# Nanobody substitutions against acetyl-CoA--acetoacetyl-CoA transferase subunit alpha

The target is acetyl-CoA--acetoacetyl-CoA transferase subunit alpha from Paracoccaceae.

Target sequence: MKGALRPEAAAELIPEGASLMIGGFMGVGTPERMIDALVARGVGGLTVIANDTAMPGRGIGKLISSGQVARVIASHIGLNPETQAQMIAGRIACELVPQGTLVERIRAGGMGLGGVLTPTGLGTEVEIGKQTVEVEGRRFLVETPLKADFALIGAWQADYIGNLAYLLTAHNFNPVMALAGHTVIAEPESIVPVGVIPPDAVKTPGVLVDHLLIRAQ

Starting nanobody, numbered sequentially along the chain: QVQLVESGGGLVQAGGSLRLSCAASGFTFINVVFAWYRQAPGKEREWVAAISTNSDKIRYADSVKGRFTISRDNAKNTVYLQMNSLKPEDTAVYYCNVYIFYWDGGIDYYWGQGTQVTVSA

A model of the two together, with the target as the first chain:
Amino acid sequence: MKGALRPEAAAELIPEGASLMIGGFMGVGTPERMIDALVARGVGGLTVIANDTAMPGRGIGKLISSGQVARVIASHIGLNPETQAQMIAGRIACELVPQGTLVERIRAGGMGLGGVLTPTGLGTEVEIGKQTVEVEGRRFLVETPLKADFALIGAWQADYIGNLAYLLTAHNFNPVMALAGHTVIAEPESIVPVGVIPPDAVKTPGVLVDHLLIRAQ
Amino acid sequence: QVQLVESGGGLVQAGGSLRLSCAASGFTFINVVFAWYRQAPGKEREWVAAISTNSDKIRYADSVKGRFTISRDNAKNTVYLQMNSLKPEDTAVYYCNVYIFYWDGGIDYYWGQGTQVTVSA
């Protein structure tokens, strides 16, 4: 089975100050067991790249509550008053990125590109401190790529060699984060034999996956 | 049309070396992952090694780690597998494989025809 680890063993791979891409969209497709293991380990100074920081007591919100996060790059923090409070107190550095821009910065990082040109954010706070360029008479923001030390991916199914399939709305950030993380740890809901997932249903090929998370004892 | 052409297979004594090549054509050299797989007679195809577009992610199966080295030459659109300290259990048909990742999230993948590696005791 592809580099299989129990949650606690997977958490041991993640050092202080690591950068983490964590999959999910408002709780859907979130690698919950991986997050619980990180909370239990207590590793600090983390940078979290995700769509949102969830709510207190749920998903990524547990890492916020434990005080383990030093930096957030996300499209939304409005559902989590603890993230907002820690940002105001200066304990968490927050970078808010429009959702579509966040996805494309992650994809560009995974594809080895130097960034993306987008009109999104022109004339807003998003533009502050960023370069702009003109292409064929139109202005664009230069958005830089995002990579991370680890990608923590929620999946519906994995096969024994690490091919991943996702349910509809659980696709969200998971596939692009698997491209952009140096070490990819996948948390499937079920693990099936090779060949059970049709080739066209594989959305993350197993060559990208370093570890499959198996159940705790 | 995507084509992968393997070469460099052959007969070698245990402890010897071979270098496999995979010449790729028919796609823009953007975000791809090349991999080597092998299949011994009567066994399932198994993954051997993989390398990303910019060589920033390189991975090996445990059975070959320290003995095999995957590399690529982007100018020639070619991937190599240097196989050292060969053992009889390395005897297999070796396949080159490429995954092509598109901006829209699409994934294509292609296989070469394979090249035979035979390691004699």

Every structure and outcome here is computed, and none comes from a binding measurement.

## 1. G106N

The G106N variant is predicted to engage the target about as strongly as the starting design does. Position 106 sits in the binder's CDR3, and neither glycine nor asparagine makes a lasting contact there. Elsewhere, binder K57 picks up a contact with target H182. The loop seems to tolerate a small polar side chain without profiting from it, so the starting design remains the incumbent.

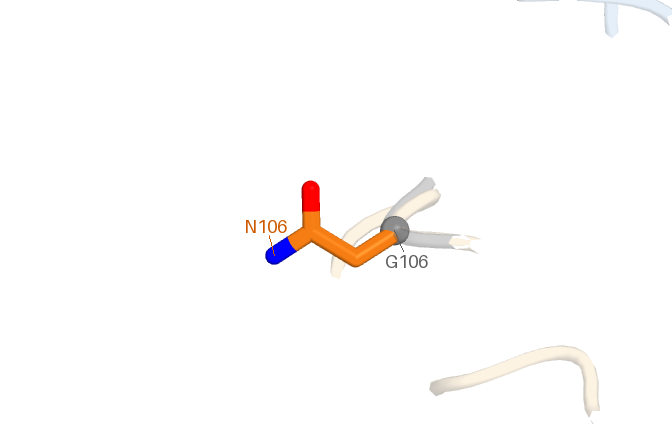
G106N, with no target residue near enough to draw; close-ups show the old side chain in gray, the new one in orange and target residues in blue. The close-ups each come from a single predicted structure, whose polar contacts are dashed; the text goes by what most predictions agree on, which may be fewer bonds.

## 2. N31Y

Swapped into the incumbent, N31Y boosts predicted binding. The original asparagine in CDR1 rests against target M111. Tyrosine keeps that contact and also reaches target L179.

Both partners are hydrophobic helix residues, and a short polar amide has little to offer them. An aromatic ring is longer and presents a broad nonpolar face, so the likely benefit is that it covers both side chains at once. N31Y is carried forward.

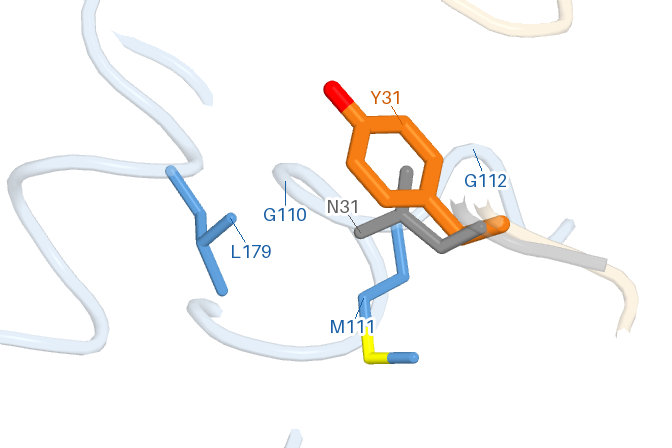
N31Y beside target G110, M111, G112 and L179.

## 3. Y99A

Relative to the incumbent, Y99A weakens the modelled association. The CDR3 tyrosine lies against target P205 and V207, whereas alanine only grazes P205.

The effects spread beyond that site. Binder W103 loses its hydrogen bond to target E104 and its contact with target M111, and binder I107 comes off target P205. New contacts from binder A50 to target V207 and from binder Y109 to target V202 do not make up the difference. The ring probably both covers a hydrophobic patch and helps position the rest of CDR3. Y99 stays.

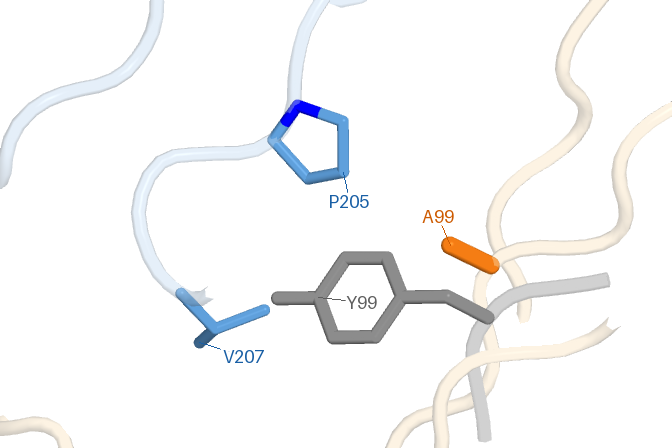
Y99A beside target P205 and V207.

## 4. K57N/F101V

The K57N/F101V variant is predicted to engage the target far less strongly than the incumbent does, and it has no reliable binding orientation. In the incumbent, K57 in CDR2 hydrogen bonds to the backbone of target G181 and leans on target H182. F101 in CDR3 sits against target L179, P205 and L208.

Both substitutions shorten a contacting side chain. Asparagine lacks lysine's reach and charge, and valine can hardly span the hydrophobic surface that phenylalanine covers. Either could be responsible, and both are dropped.

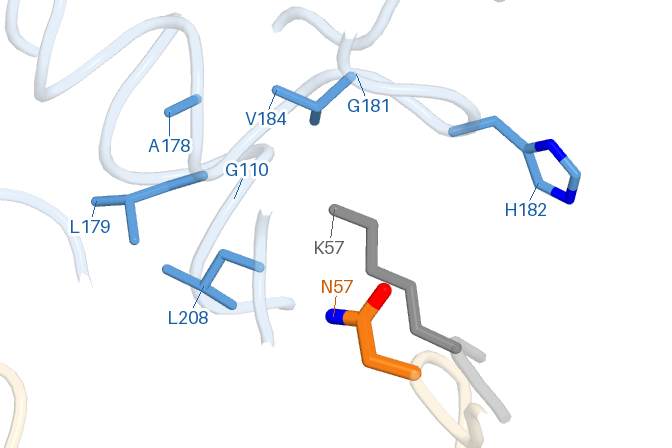
K57N beside target G110, A178, L179, G181, H182, V184 and L208.

## 5. R59Q/G106N

Introduced together, R59Q/G106N improves predicted binding over the incumbent. R59 in CDR2 forms a salt bridge with target D210 and a hydrogen bond to the backbone of target H182. Glutamine instead touches target K2 and V207 and hydrogen bonds to the backbone of target I161 and V207. Binder position 106 still has no persistent partner.

The whole binder shifts on the target. Binder V33 gains target P205, framework residue W47 gains target I161, and binder A50 gains target V207. In exchange, the salt bridge from binder D56 to target K147 disappears, as do the contacts from binder Y99 to target V207 and from binder F101 to target L208.

A shorter, neutral side chain may let the binder settle where new nonpolar contacts outweigh the lost charge pairs. The earlier neutral result for G106N points toward R59Q, but without R59Q alone the gain belongs to the pair. Both are carried forward.

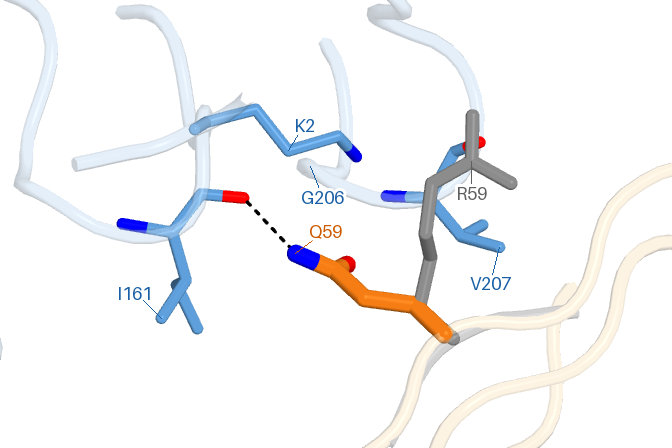
R59Q beside target K2, I161, G206 and V207, with the old binder laid onto the new pose.

## 6. V33M/Y102I

Relative to the incumbent, V33M/Y102I greatly weakens the predicted association, leaving no dependable model of the complex. V33 in CDR1 nestles against target P205 and V207, while Y102 in CDR3 only brushes target M111.

Methionine is still hydrophobic, but it is longer and more flexible than valine and may fit that space poorly. Isoleucine at 102 removes an aromatic ring and adds branching next to the backbone, which could disturb CDR3. The two effects cannot be separated, and neither substitution is kept.

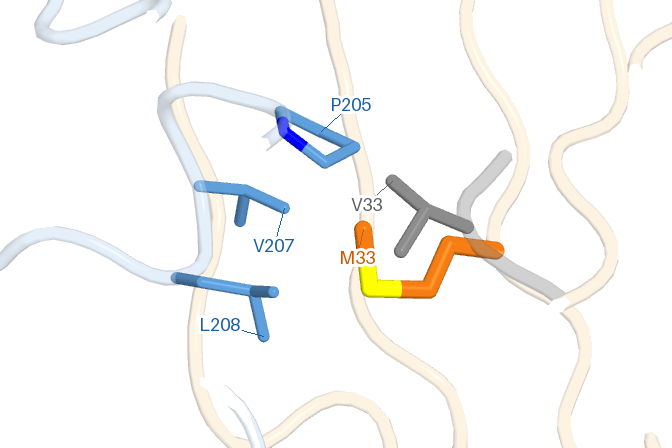
V33M beside target P205, V207 and L208.

## 7. F34M

The F34M variant is expected to bind much less strongly than the incumbent. Neither side chain at this CDR1 position holds a contact with the target. Elsewhere, binder W111 gains target P199 and binder K57 loses target L208, which hardly explains so large a drop.

In nanobodies this position usually points into the core beneath CDR1. Phenylalanine may therefore support the neighbouring binder residues Y31 and V33, although that is an inference from the fold. F34 stays.

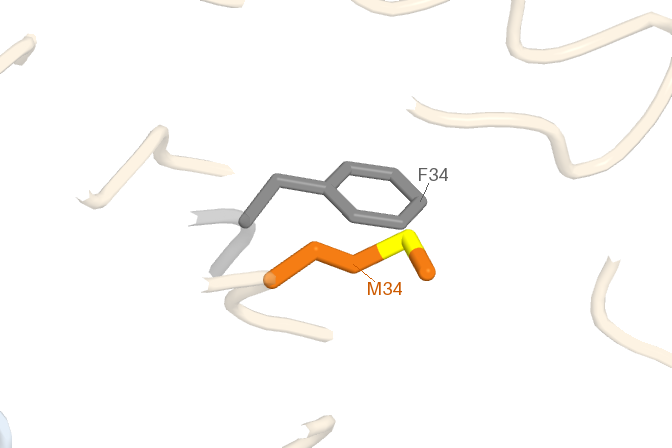
F34M, with no target residue close enough to be shown.

## 8. S52R

Placed in the incumbent, S52R severely impairs modelled binding. The CDR2 serine makes only glancing contact with target V207 and L208. Arginine lies against target L179 and L208 and hydrogen bonds to the backbone of target G110 and L179. Binder Q59 also gains a contact with target I161.

On contacts alone, this would look like an improvement. A plausible explanation for the drop is that a bulky, charged group is forced into a largely hydrophobic site, where backbone hydrogen bonds cannot repay the cost of shedding its water. The serine is retained.

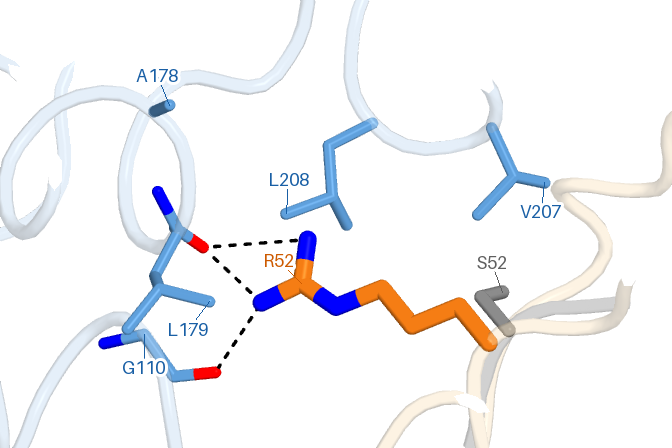
S52R beside target G110, A178, L179, V207 and L208.

## 9. Q59V/Y109M

Compared with the incumbent, Q59V/Y109M sharply weakens the computed association, and the binder's placement becomes uncertain. Q59 in CDR2 touches target K2 and V207 and hydrogen bonds to the backbone of target I161 and V207. Y109 in CDR3 rests on target P199 and D200.

Valine's side chain cannot make those hydrogen bonds, and methionine has no flat ring to lay against a proline. Either loss could matter, so the blame cannot be assigned. The incumbent is unchanged.

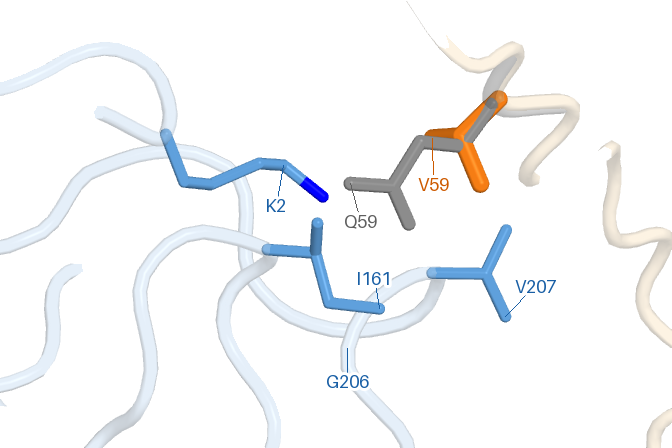
Q59V beside target K2, I161, G206 and V207, with the variant laid onto the earlier design's pose.

## 10. V33I

The V33I variant is predicted to engage the target more strongly than the incumbent does. Isoleucine keeps this CDR1 position's contacts with target P205 and V207 and extends to target L208. Binder Q59 stops resting against target V207, evidently an affordable loss.

Isoleucine preserves valine's branching near the backbone and adds a single carbon, which probably fills spare hydrophobic space without disturbing the fit. The earlier methionine lacks that branching, though its result is confounded by Y102I. V33I joins the incumbent.

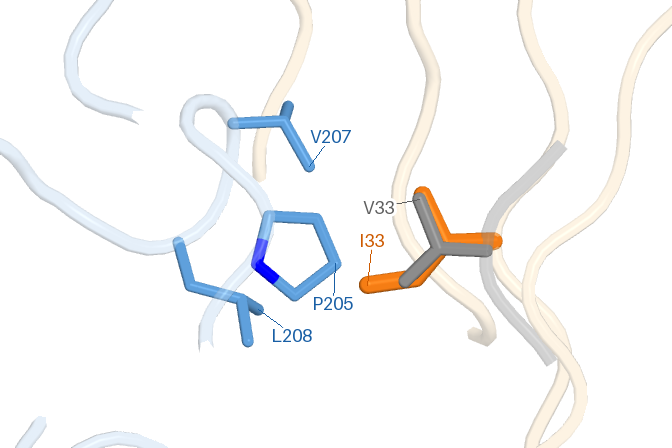
V33I beside target P205, V207 and L208.

## 11. V32N/Y109R

Swapped into the incumbent, V32N/Y109R heavily impairs predicted binding. Position 32 in CDR1 has no stable target contact with either side chain. In CDR3, Y109 lies against target P199, but arginine only skims it, and binder Y99 loses its hydrogen bond to that proline's backbone.

The visible damage is around target P199. However, a polar asparagine between binder Y31 and I33 could also unsettle CDR1, so this variant cannot apportion the loss. Both substitutions are discarded.

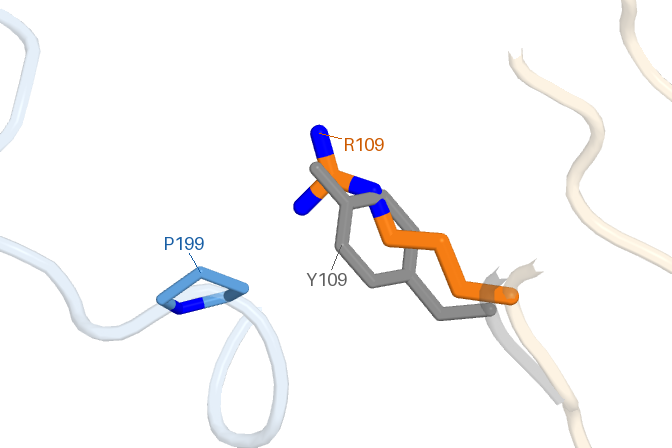
Y109R, from V32N/Y109R, beside target P199.

## 12. F34M/Y109R

Relative to the incumbent, F34M/Y109R greatly weakens the modelled association, and no trustworthy binding arrangement emerges. Beforehand, F34 in CDR1 has no sustained target contact, and Y109 in CDR3 sits on target P199.

F34M alone was very damaging in an earlier background, so it could be enough to explain this result. What the arginine adds cannot be read from the pair. Neither is kept.

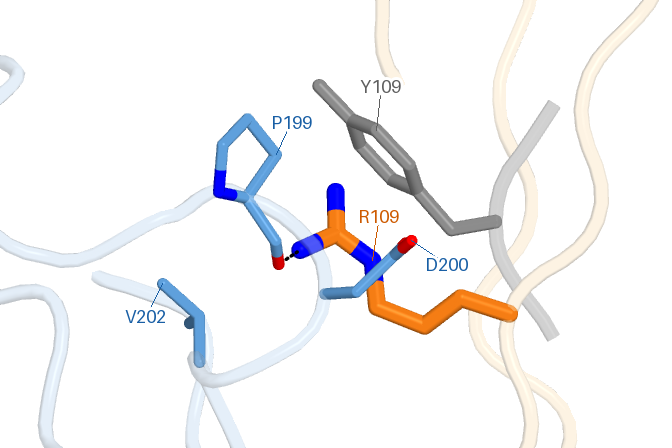
Y109R, from F34M/Y109R, beside target P199, D200 and V202.

## 13. Y109R

The single Y109R variant is predicted to bind less strongly than the incumbent. Here the CDR3 arginine keeps contact with target P199 and hydrogen bonds to its backbone, while binder Y99 loses its own hydrogen bond to that backbone. Binder Q59 regains its contact with target V207.

One hydrogen bond thus replaces another, and a flexible charged chain replaces a ring that probably suits proline better. The drop is milder than in either double variant containing Y109R, suggesting that V32N and F34M each add harm. Y109 stays.

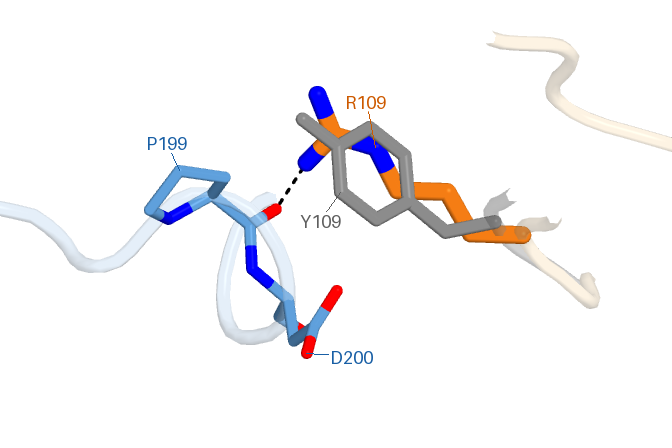
Y109R alone beside target P199 and D200.

## 14. F34M

Made in the present incumbent, which carries I33, F34M again drastically impairs predicted binding. This CDR1 position still makes no steady contact with the target. Binder I30 gains contacts with target M111 and L113, so lost contacts do not explain the result.

A large penalty in two backgrounds supports a structural role for phenylalanine, with the new I30 contacts perhaps reflecting a displaced CDR1. F34 is retained.

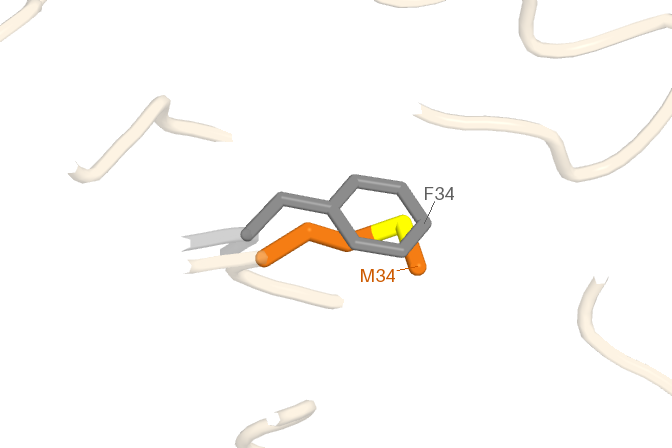
F34M in the I33 background, with no target residue within drawing distance.

## 15. I33P

Relative to the incumbent, I33P greatly weakens the predicted association, and the binder cannot be placed with confidence. Isoleucine at this CDR1 position spans target P205, V207 and L208.

Proline is nonpolar too, but its ring folds back onto the backbone, giving up reach, removing an amide hydrogen and restricting the chain's geometry. It probably both vacates the patch and distorts CDR1. The substitution is rejected.

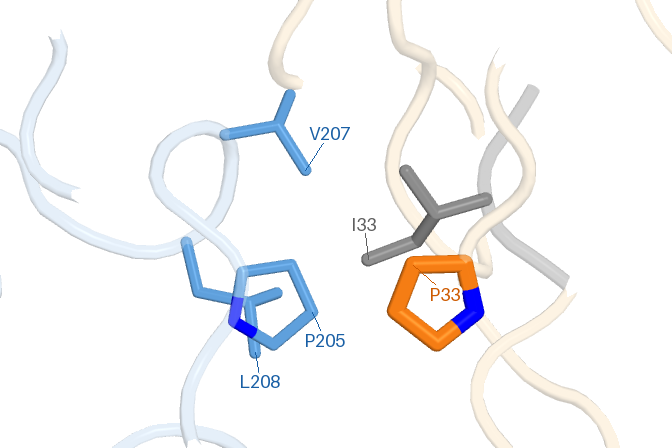
I33P beside target P205, V207 and L208.

## The final design and what the target wants

The best design overall comes from variant 10 and carries N31Y/V33I/R59Q/G106N. It is predicted to bind far better than the starting nanobody, with a confidently modelled interface.

Final sequence: QVQLVESGGGLVQAGGSLRLSCAASGFTFIYVIFAWYRQAPGKEREWVAAISTNSDKIQYADSVKGRFTISRDNAKNTVYLQMNSLKPEDTAVYYCNVYIFYWDGNIDYYWGQGTQVTVSA

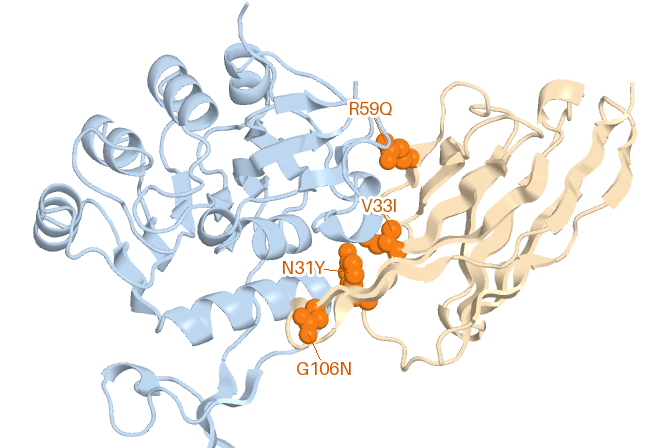
The whole final complex, with the target in pale blue, the binder in pale orange and side chains that differ from the start as orange spheres.

The predictions favor well-fitted hydrophobic coverage of two neighbouring target patches. Against target P205, V207 and L208, they prefer a branched aliphatic at binder position 33, with isoleucine ahead of valine, alongside a tyrosine at 99 that covers target P205 and V202. Against target M111 and L179, they prefer tyrosine to asparagine at binder position 31. Binder F101 bridges target L179 and P205, and binder W103 covers target M111 and L113, though neither was varied alone.

Around that centre, tyrosine at binder position 109 suits target P199, whose backbone also takes a hydrogen bond from binder Y99. Binder W47, A50 and I107 touch target I161, V207 and K203, respectively. CDR2 supplies polar anchors: K57 pairs with target D210 and hydrogen bonds to the backbone of target H182 and L208, while a neutral Q59 bonds to the backbone of target I161.

The predictions argue against proline at binder position 33, alanine at 99, arginine at 52 or 109, and methionine in place of F34. They favor keeping the small serine at 52 and the phenylalanine that appears to support CDR1, even where a replacement offers extra contacts.